Student: The target is a cyclase, with the sequence MTVEFERRTTLPTTPERAFDVSLDVDLHLESFKDSEESIVGGVTSGEMALGDTVTWRARHFGIWWTMTSTITEYERPHRFVDEQKKGPFKSFRHVHVFESLDDGSTLMIDSVEFAAPLGVLGRIAEKVALERYLPRLIELRNAELTRFFASPGGAA

The starting minibinder is NEEIETYINFSQFMIQLLSQLIYDAEENLKTDYPPKEMKKVKKLLKIFKIAKKIFEKALKKLQQ

Backbone model:
């Protein structure tokens, strides 16, 4: 049994740019400098592609994270999927969809599916905390992307 | 054992998360909310504290 949530964000850029920037590990590290993020394995620079992994360690909202993610589906510029290969969850799957809008902007749709380990205790953790916390992380990441594309460097 | 390591990592993660949620709830109690909203925050705070203790006990057992 898994928990699912979805977020929709309009980005002032093309689907190609939104897709490529979302997979760029260098831009991720620049956007989250205050989060003490670092890459400790896998792809260390540039854009991730199908089958690539990144192991990163970060601090968000006072909480340290270590997770290895793998790109398991890749369809530029419309869709990619990353999944936890190793980390705190039983499973974590994040689908990224990019759709053109009539005004030249992009609708980015983030669909997340996750499950906590430890059986019943995991189900309690999901209901008590994770269902509030994980969408907030996606919202933070999407706000950083929106700021990136709104800045002079991102508009190019 | 990767399964046990996952359980340790998740328990440590949950203890951190619940500590942050407790801090946030205690800060919210310092603001002037309607009484019904305050009651909900107090109930959540109690739940977070109980859950944190459960994960602390689980972590201690897993690390022995």
């Amino acid at each position: 049994m898994t928990v699912e949530f979805e977020r929709r964000t309009t980005l002032p850029t093309t689907p190609e740019r939104a897709f490529d920037v979302s997979l760029d590990v260098d831009l991720h590290l620049e956007s989250f400098k205050d989060s003490e993020e670092s890459i400790v394995g896998g792809v260390t620079s540039g854009e991730m592609a199908l089958g690539d992994t990144v192991t990163w360690r970060a601090r968000h909202f006072g909480i340290w994270w270590t997770m290895t993610s793998t790109i398991t589906e890749y369809e530029r510029p419309h869709r990619f999927v990353d999944e936890q290969k190793k980390g705190p969850f039983k499973s974590f799957r994040h689908v990224h969809v990019f759709e053109s809008l009539d005004d030249g902007s992009t609708l980015m749709i983030d669909s997340v599916e996750f499950a906590a380990p430890l059986g019943v205790l995991g189900r309690i953790a999901e209901k008590v905390a994770l269902e509030r916390y994980l969408p907030r992380l996606i919202e933070l990441r999407n706000a950083e992307l929106t700021r990136f594309f709104a800045s002079p460097g991102g508009a190019a | 054992n990767e399964e046990i390591e996952t359980y340790i990592n998740f328990s440590q993660f949950m203890i951190q998360l619940l500590s942050q949620l407790i801090y946030d709830a205690e800060e919210n109690l310092k603001t002037d909310y309607p009484p019904k909203e305050m009651k909900k925050v107090k109930k959540l705070l109690k739940i977070f504290k109980i859950a944190k203790k459960i994960f602390e006990k689980a972590l201690k057992k897993l690390q022995q």

Tutor: All effects on binding here are predictions, drawn from computed structures rather than measurements.

Student: What does F10M+Q16E do?

Tutor: Binder Phe10, in helix 1, nestles among target Pro88, Phe89, Ala116, Pro117, Leu118, Ala125 and Leu130. Binder Gln16 touches target Ile63 and Trp64, hydrogen bonding to the latter's backbone. The candidate comes out far behind the start in the prediction. It has no reliable modelled placement, perhaps because methionine cannot fill the ring's space and glutamate lacks the amide's hydrogen bond donor.

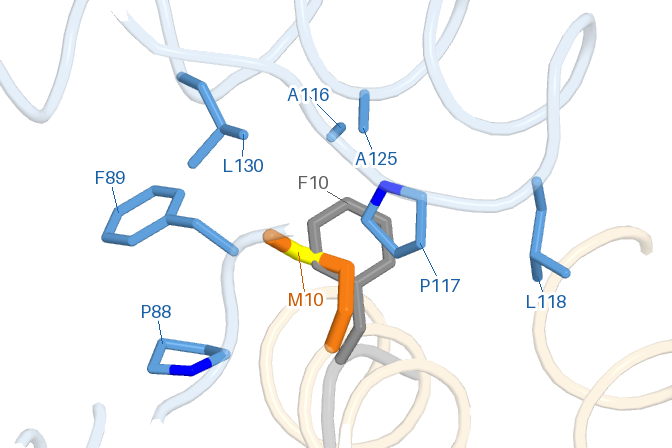
F10M is shown near target Pro88, Phe89 and Pro117, with the old side chain gray, the new one orange and target residues blue. Only one of the repeated predictions is pictured each time, with dashes for its possible hydrogen bonds; the discussion ignores those that don't recur across predictions.

Student: And F13L+M14L?

Tutor: In helix 1, binder Phe13 meets target Ile63, Trp65, Pro88, Phe89, Leu130 and Tyr133, while binder Met14 meets target Ala125 and Leu130. The pair is predicted to destabilize the complex greatly. The new contacts are uncertain, but hydrophobicity alone seems insufficient here.

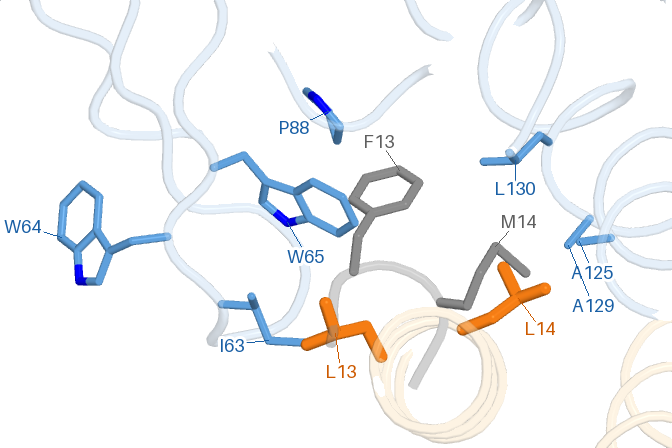
F13L+M14L appears beside target Ile63, Trp65 and Leu130.

Student: What about F13I+F55Y?

Tutor: Besides Phe13, this changes binder Phe55, which rests on target Leu121 and Ala125 from helix 2. The prediction puts it far behind, without a dependable binding arrangement. Losing one ring, or adding a hydroxyl beside nonpolar partners, could be responsible.

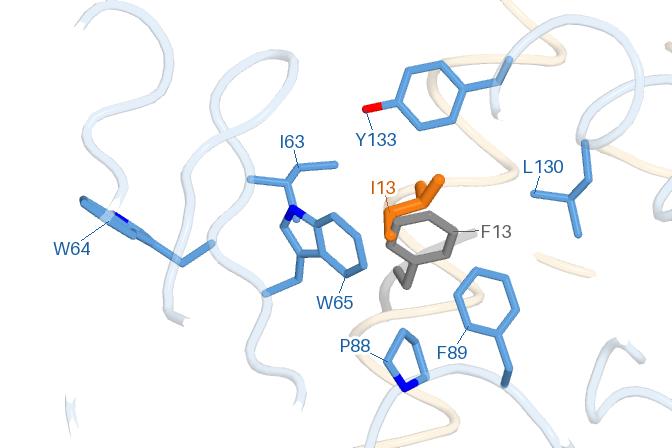
F13I is drawn with target Ile63, Trp65 and Tyr133.

Student: How does E2Y+L17M fare?

Tutor: Binder Glu2 has no lasting target contact, whereas binder Leu17 lies against target Ile63, Ala129 and Tyr133. This candidate comes out behind in the prediction, and its placement is unclear. Flexible methionine may fit less snugly than leucine.

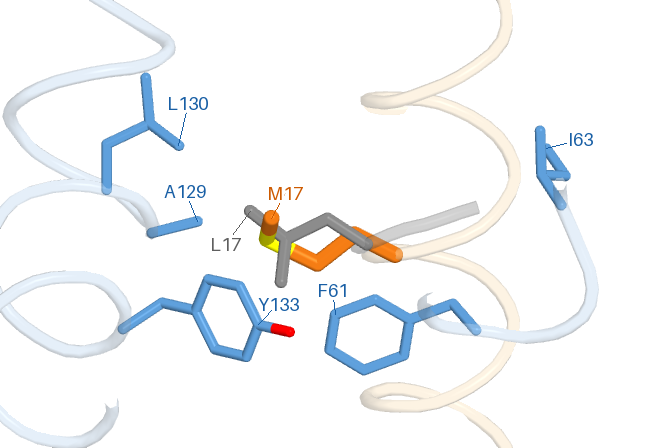
L17M sits near target Ile63, Ala129 and Tyr133.

Student: What happens with F13L+F55Y?

Tutor: These are again the binder rings facing target Trp65 and Leu121, respectively. Strong destabilization is predicted, with no trustworthy contacts to inspect. Alongside F55Y, both leucine and isoleucine do poorly at position 13, suggesting that branching is not the main issue.

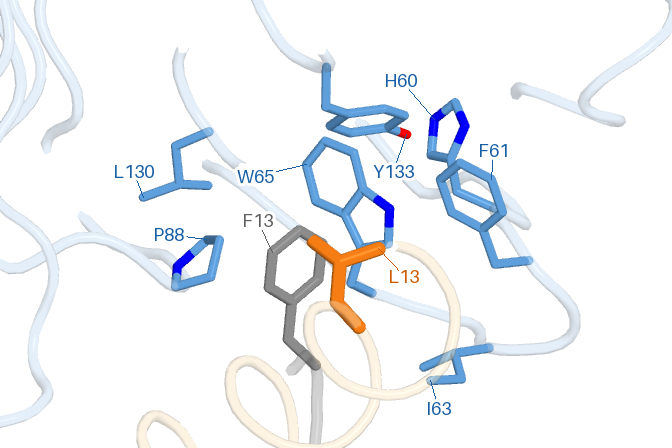
F13L is shown among target Ile63, Trp65 and Tyr133.

Student: And F13D+L17W?

Tutor: Binder Phe13 and Leu17, a helical turn apart, share target Ile63 and Tyr133. The candidate falls far behind in the prediction and finds no convincing position. Burying aspartate's charge is probably costly, and tryptophan may crowd its neighbors.

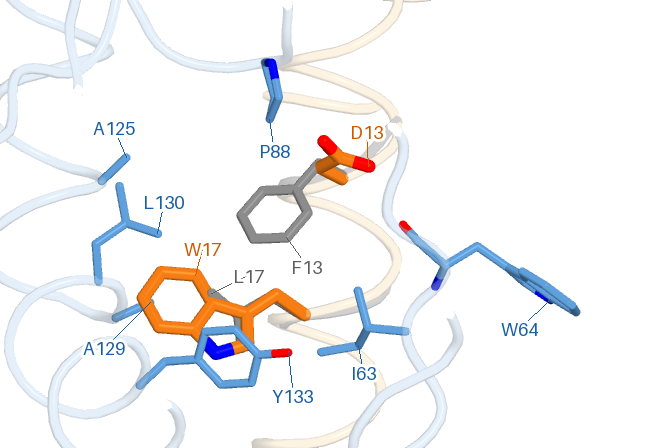
F13D+L17W is overlaid on the starting design's pose, near target Ile63, Ala129 and Tyr133.

Student: What does F10L+F48I give?

Tutor: Binder Phe10 sits between the target loops bearing Pro88 and Pro117, and binder Phe48, in helix 2, touches target Val128. These changes are predicted to destabilize the complex severely. The geometry is unresolved, though smaller side chains could leave gaps at either site.

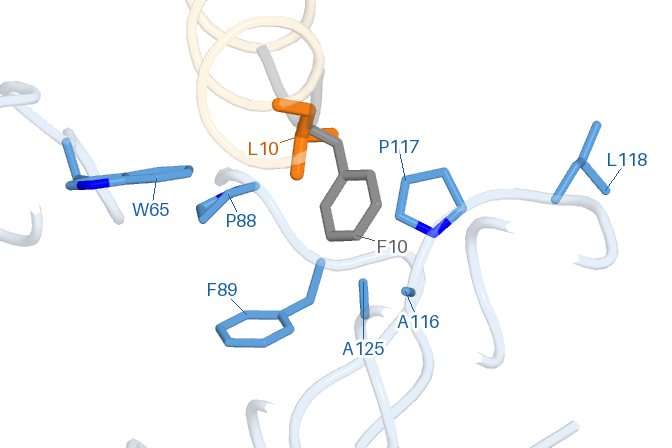
F10L appears with target Pro88, Phe89 and Pro117.

Student: How about F13L+Q16L?

Tutor: Both original binder residues touch target Ile63, and the glutamine bonds to target Trp64's backbone. This one comes out far behind in the prediction, with no credible placement. Leucine's side chain cannot make that hydrogen bond, which may compound the loss of the ring.

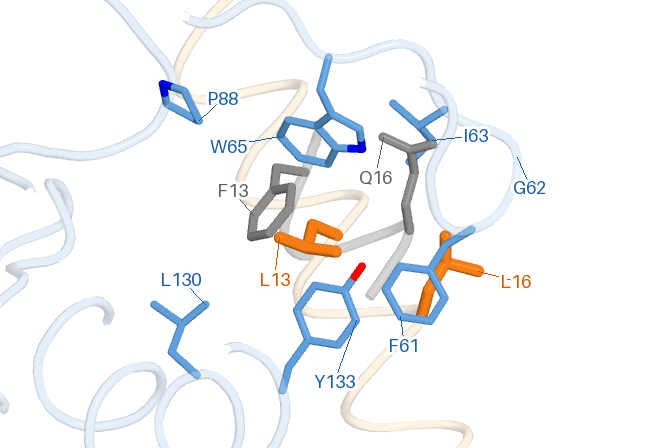
F13L+Q16L is drawn beside target Gly62, Ile63 and Trp65.

Student: And D24P+F55I?

Tutor: Binder Asp24 has no regular partner on the target, while binder Phe55 covers target Leu121 and Ala125. A large destabilization is predicted, and the binding arrangement is uncertain. Proline may disrupt helix 1, so the lost ring need not be the cause.

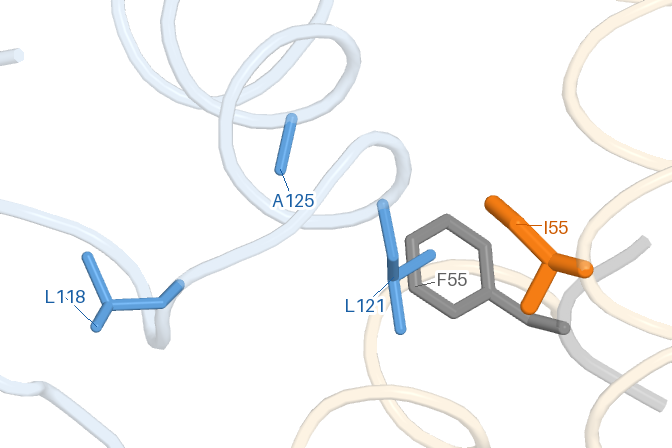
F55I faces target Leu118, Leu121 and Ala125.

Student: What about F10V+F13Y?

Tutor: Both binder phenylalanines contact target Pro88, Phe89 and Leu130. The candidate lands far behind in the prediction, without a reliable pose. Valine probably underfills its site, and tyrosine's hydroxyl may be hard to accommodate.

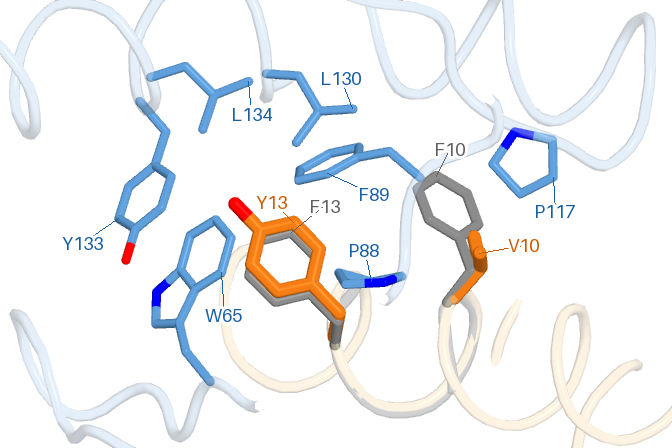
F10V+F13Y is overlaid on the starting design's pose, near target Trp65, Pro88 and Leu130.

Student: How does L18F+Y33R fare?

Tutor: Binder Leu18, in helix 1, only grazes target Val128, and binder Tyr33, in the loop, makes no lasting target contact. The pair comes out far ahead in the prediction and becomes the current lead. Binder Phe18 now lies against target Val128 and Ala129, and binder Asn9 gains contact with target Pro88. The larger ring plausibly fills space against the target helix. Binder Arg33 stays off the interface, although an indirect contribution cannot be excluded.

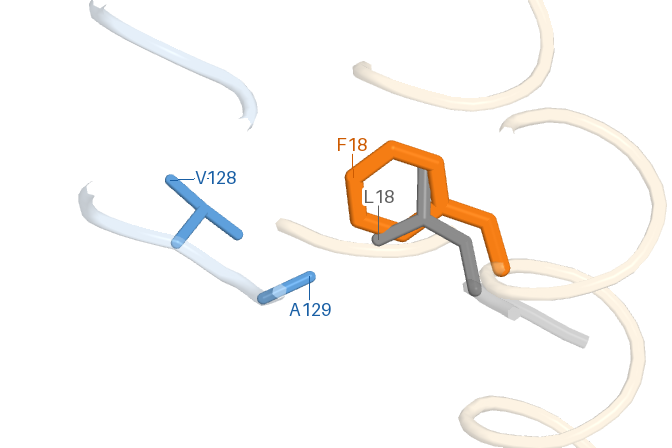
L18F is shown beside target Val128 and Ala129.

Student: Starting from that lead, what does Y7I+F55I do?

Tutor: Binder Tyr7 rests on target Pro117 and Leu118, and binder Phe55 on target Leu121 and Ala125. Replacing both is predicted to destabilize the complex greatly. No clear placement emerges, but isoleucines may cover this nonpolar stretch less well than broad rings.

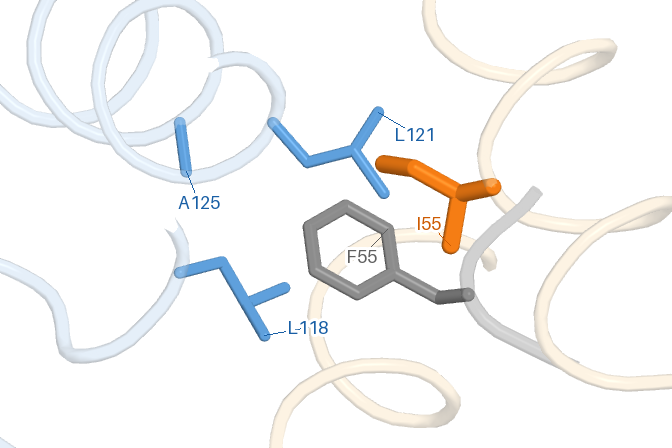
F55I appears near target Leu118, Leu121 and Ala125.

Student: And F10W+F48V?

Tutor: Binder Phe10 occupies the hollow around target Phe89, and binder Phe48 touches target Val128. The candidate comes out behind the current lead in the prediction. Binder Trp10 reaches target Trp65 and hydrogen bonds to target Pro88's backbone, but gives up target Ala116, Leu118 and Ala125. Binder Val48 keeps its partner, and binder Asn9, Gln12 and Phe13 gain contacts. However, binder Glu5 loses the lead's salt bridge to target Lys86, and binder Thr6 and Tyr7 leave target Pro117. The bulkier ring may be shifting helix 1.

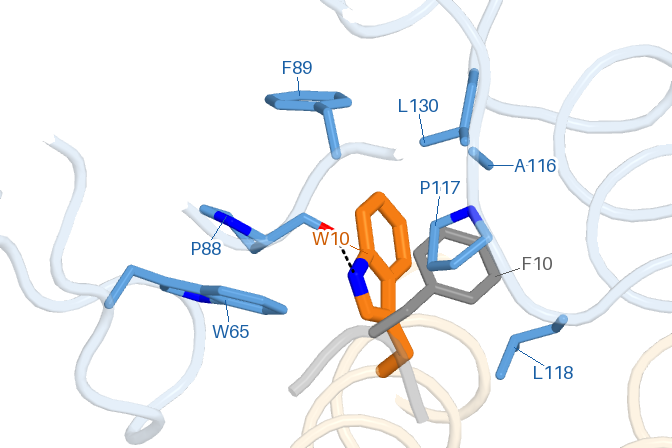
F10W is drawn among target Trp65, Pro88 and Phe89.

Student: What about F10Y+L17V?

Tutor: Binder Phe10 fills that same hollow, and binder Leu17 touches target Ala129 and Tyr133. Destabilization is predicted. Binder Tyr10 hydrogen bonds to target Glu126 but loses target Phe89, Leu118, Ala125 and Leu130, while binder Val17 keeps its partners and adds target Leu130. The salt bridge disappears, as does binder Phe18's contact with target Val128. The new hydrogen bond apparently cannot repay the disturbed packing.

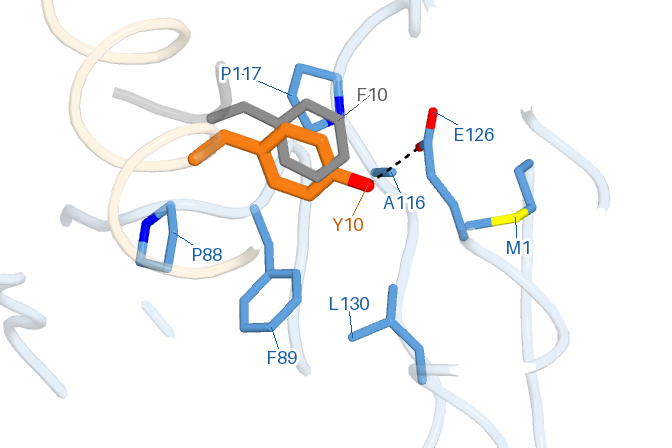
F10Y sits near target Pro88, Pro117 and Glu126.

Student: What happens with E5Q+Q16Y?

Tutor: Binder Glu5 pairs with target Lys86, while binder Gln16 touches target Ile63 and bonds to target Trp64's backbone. The prediction places this candidate behind. Binder Gln5 has no steady partner, and binder Tyr16 moves onto target Ala58, His60 and Trp65. Helix 2 also slips off target Val128, and binder Phe10 off target Phe89. Losing both polar links probably outweighs the new packing.

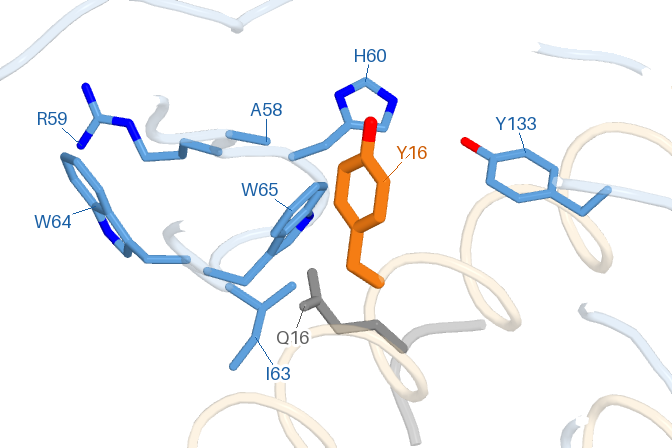
Q16Y is shown with target Ala58, His60 and Trp65.

Student: And F10M+Q16E on the current lead?

Tutor: Binder Phe10 still sits by target Phe89, and binder Gln16 still bonds to target Trp64. The pair is again predicted to destabilize the complex greatly, leaving the pose uncertain. Binder Phe18 seemingly cannot compensate.

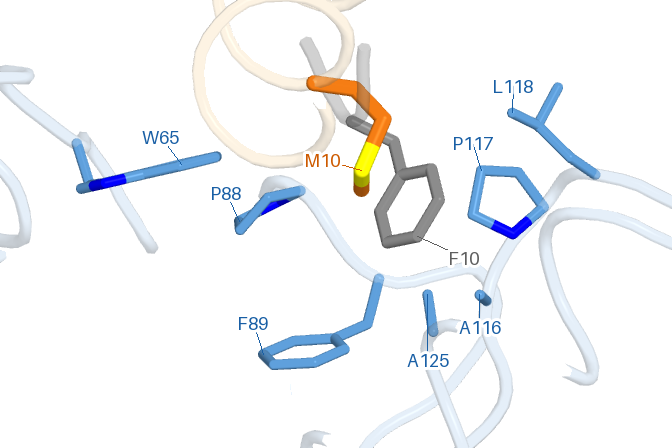
F10M appears among target Pro88, Phe89 and Pro117.

Student: How about N9L+I54A?

Tutor: Binder Asn9 touches target Pro88 from helix 1, and binder Ile54 touches target Leu121 from helix 2. This pair is predicted to stabilize the complex, so both changes join the current lead. Binder Leu9 spans target Gly87 and Pro88, while binder Ala54 only brushes target Leu121. Target Leu118 now meets binder Phe55 instead of Phe10, and binder Phe13 loses target Phe89. Leucine likely suits the nonpolar proline better, and alanine may let helix 2 settle differently, but their contributions cannot be separated.

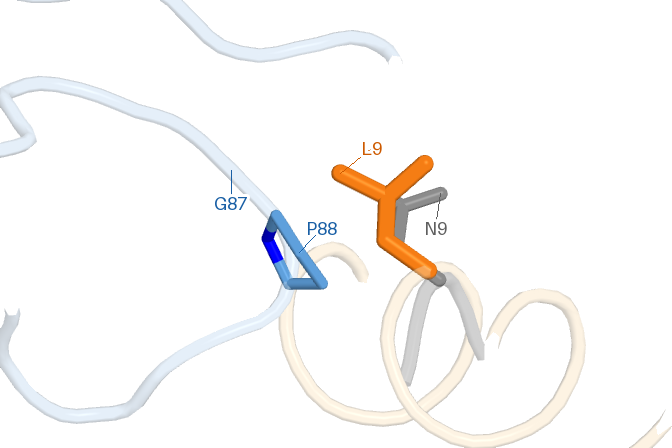
N9L is drawn beside target Gly87 and Pro88.

Student: What does M14I+A58S do?

Tutor: Binder Met14 lies against target Ala125 and Leu130, and binder Ala58 skims target Leu121. The candidate comes out far behind in the prediction, with no dependable placement. Isoleucine's branch near the backbone may fit poorly where methionine can bend, and serine may weaken helix 2.

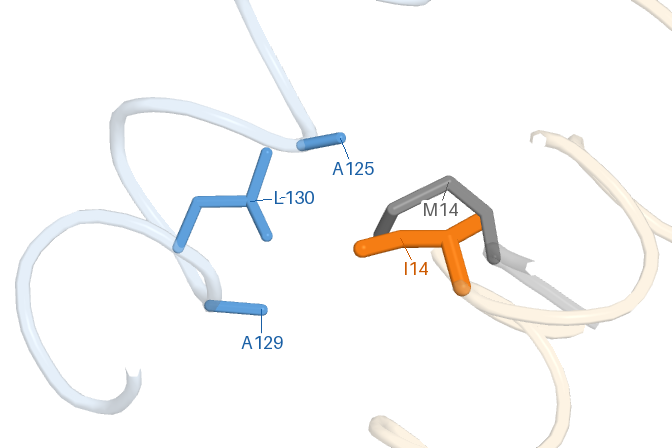
M14I faces target Ala125, Ala129 and Leu130.

Student: And Q20T+F48Y?

Tutor: Binder Gln20 lightly touches target Phe61, Gly62 and Ile63, and binder Phe48 rests on target Val128. The candidate comes out about level in the prediction, so the current lead stays. Binder Thr20 just brushes target Phe61, while binder Tyr48 trades its packing for a hydrogen bond to target Arg132, possibly an even exchange.

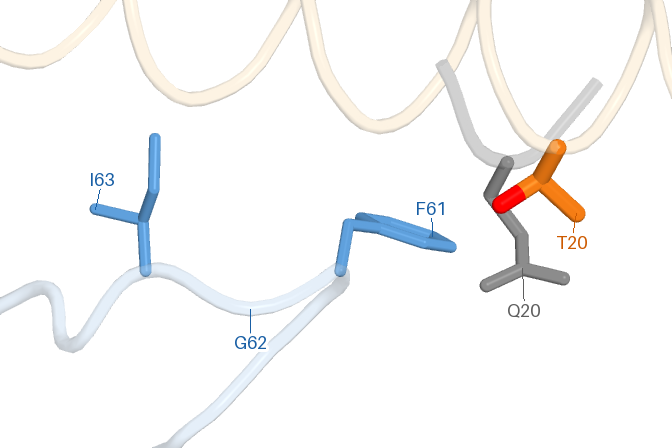
Q20T is shown near target Phe61, Gly62 and Ile63.

Student: Which design is best overall?

Tutor: The one carrying N9L+L18F+Y33R+I54A, which is far ahead of the start in the prediction: NEEIETYILFSQFMIQLFSQLIYDAEENLKTDRPPKEMKKVKKLLKIFKIAKKAFEKALKKLQQ

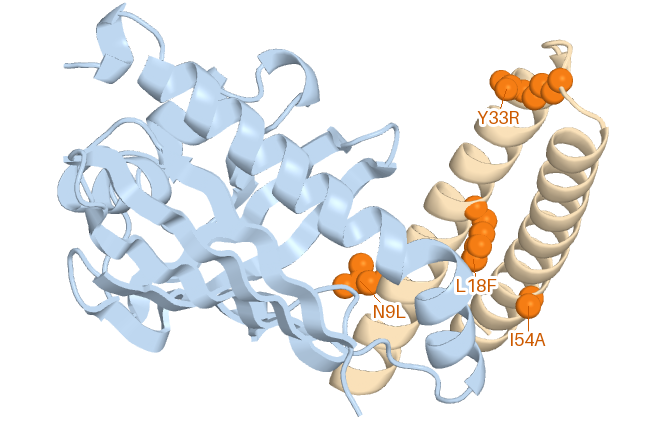
The whole final complex shows the target in pale blue and the binder in pale orange, with side chains that differ from the start as orange spheres.

Student: What does this target want from a binder?

Tutor: The predictions favor a closely fitted hydrophobic face on helix 1. On the binder, that means phenylalanine at 10 and 13, flexible methionine at 14 and leucine at 17. They also favor binder Phe18 against target Val128 and Ala129, and binder Leu9 against target Gly87 and Pro88. Binder rings at 7 and 55 cover the target's nonpolar patch around Pro117, Leu118 and Leu121. Polar links flank this core, from binder Glu5 to target Lys86 and from binder Gln16 to target Trp64's backbone.

Binder positions 20, 33, 48 and 54 appear to allow some variation, though the changes all come in pairs, so each single-position preference is an inference. The predictions argue against shrinking the central rings, putting charge among them, placing proline in a helix, or giving up packing at position 10 for an extra hydrogen bond.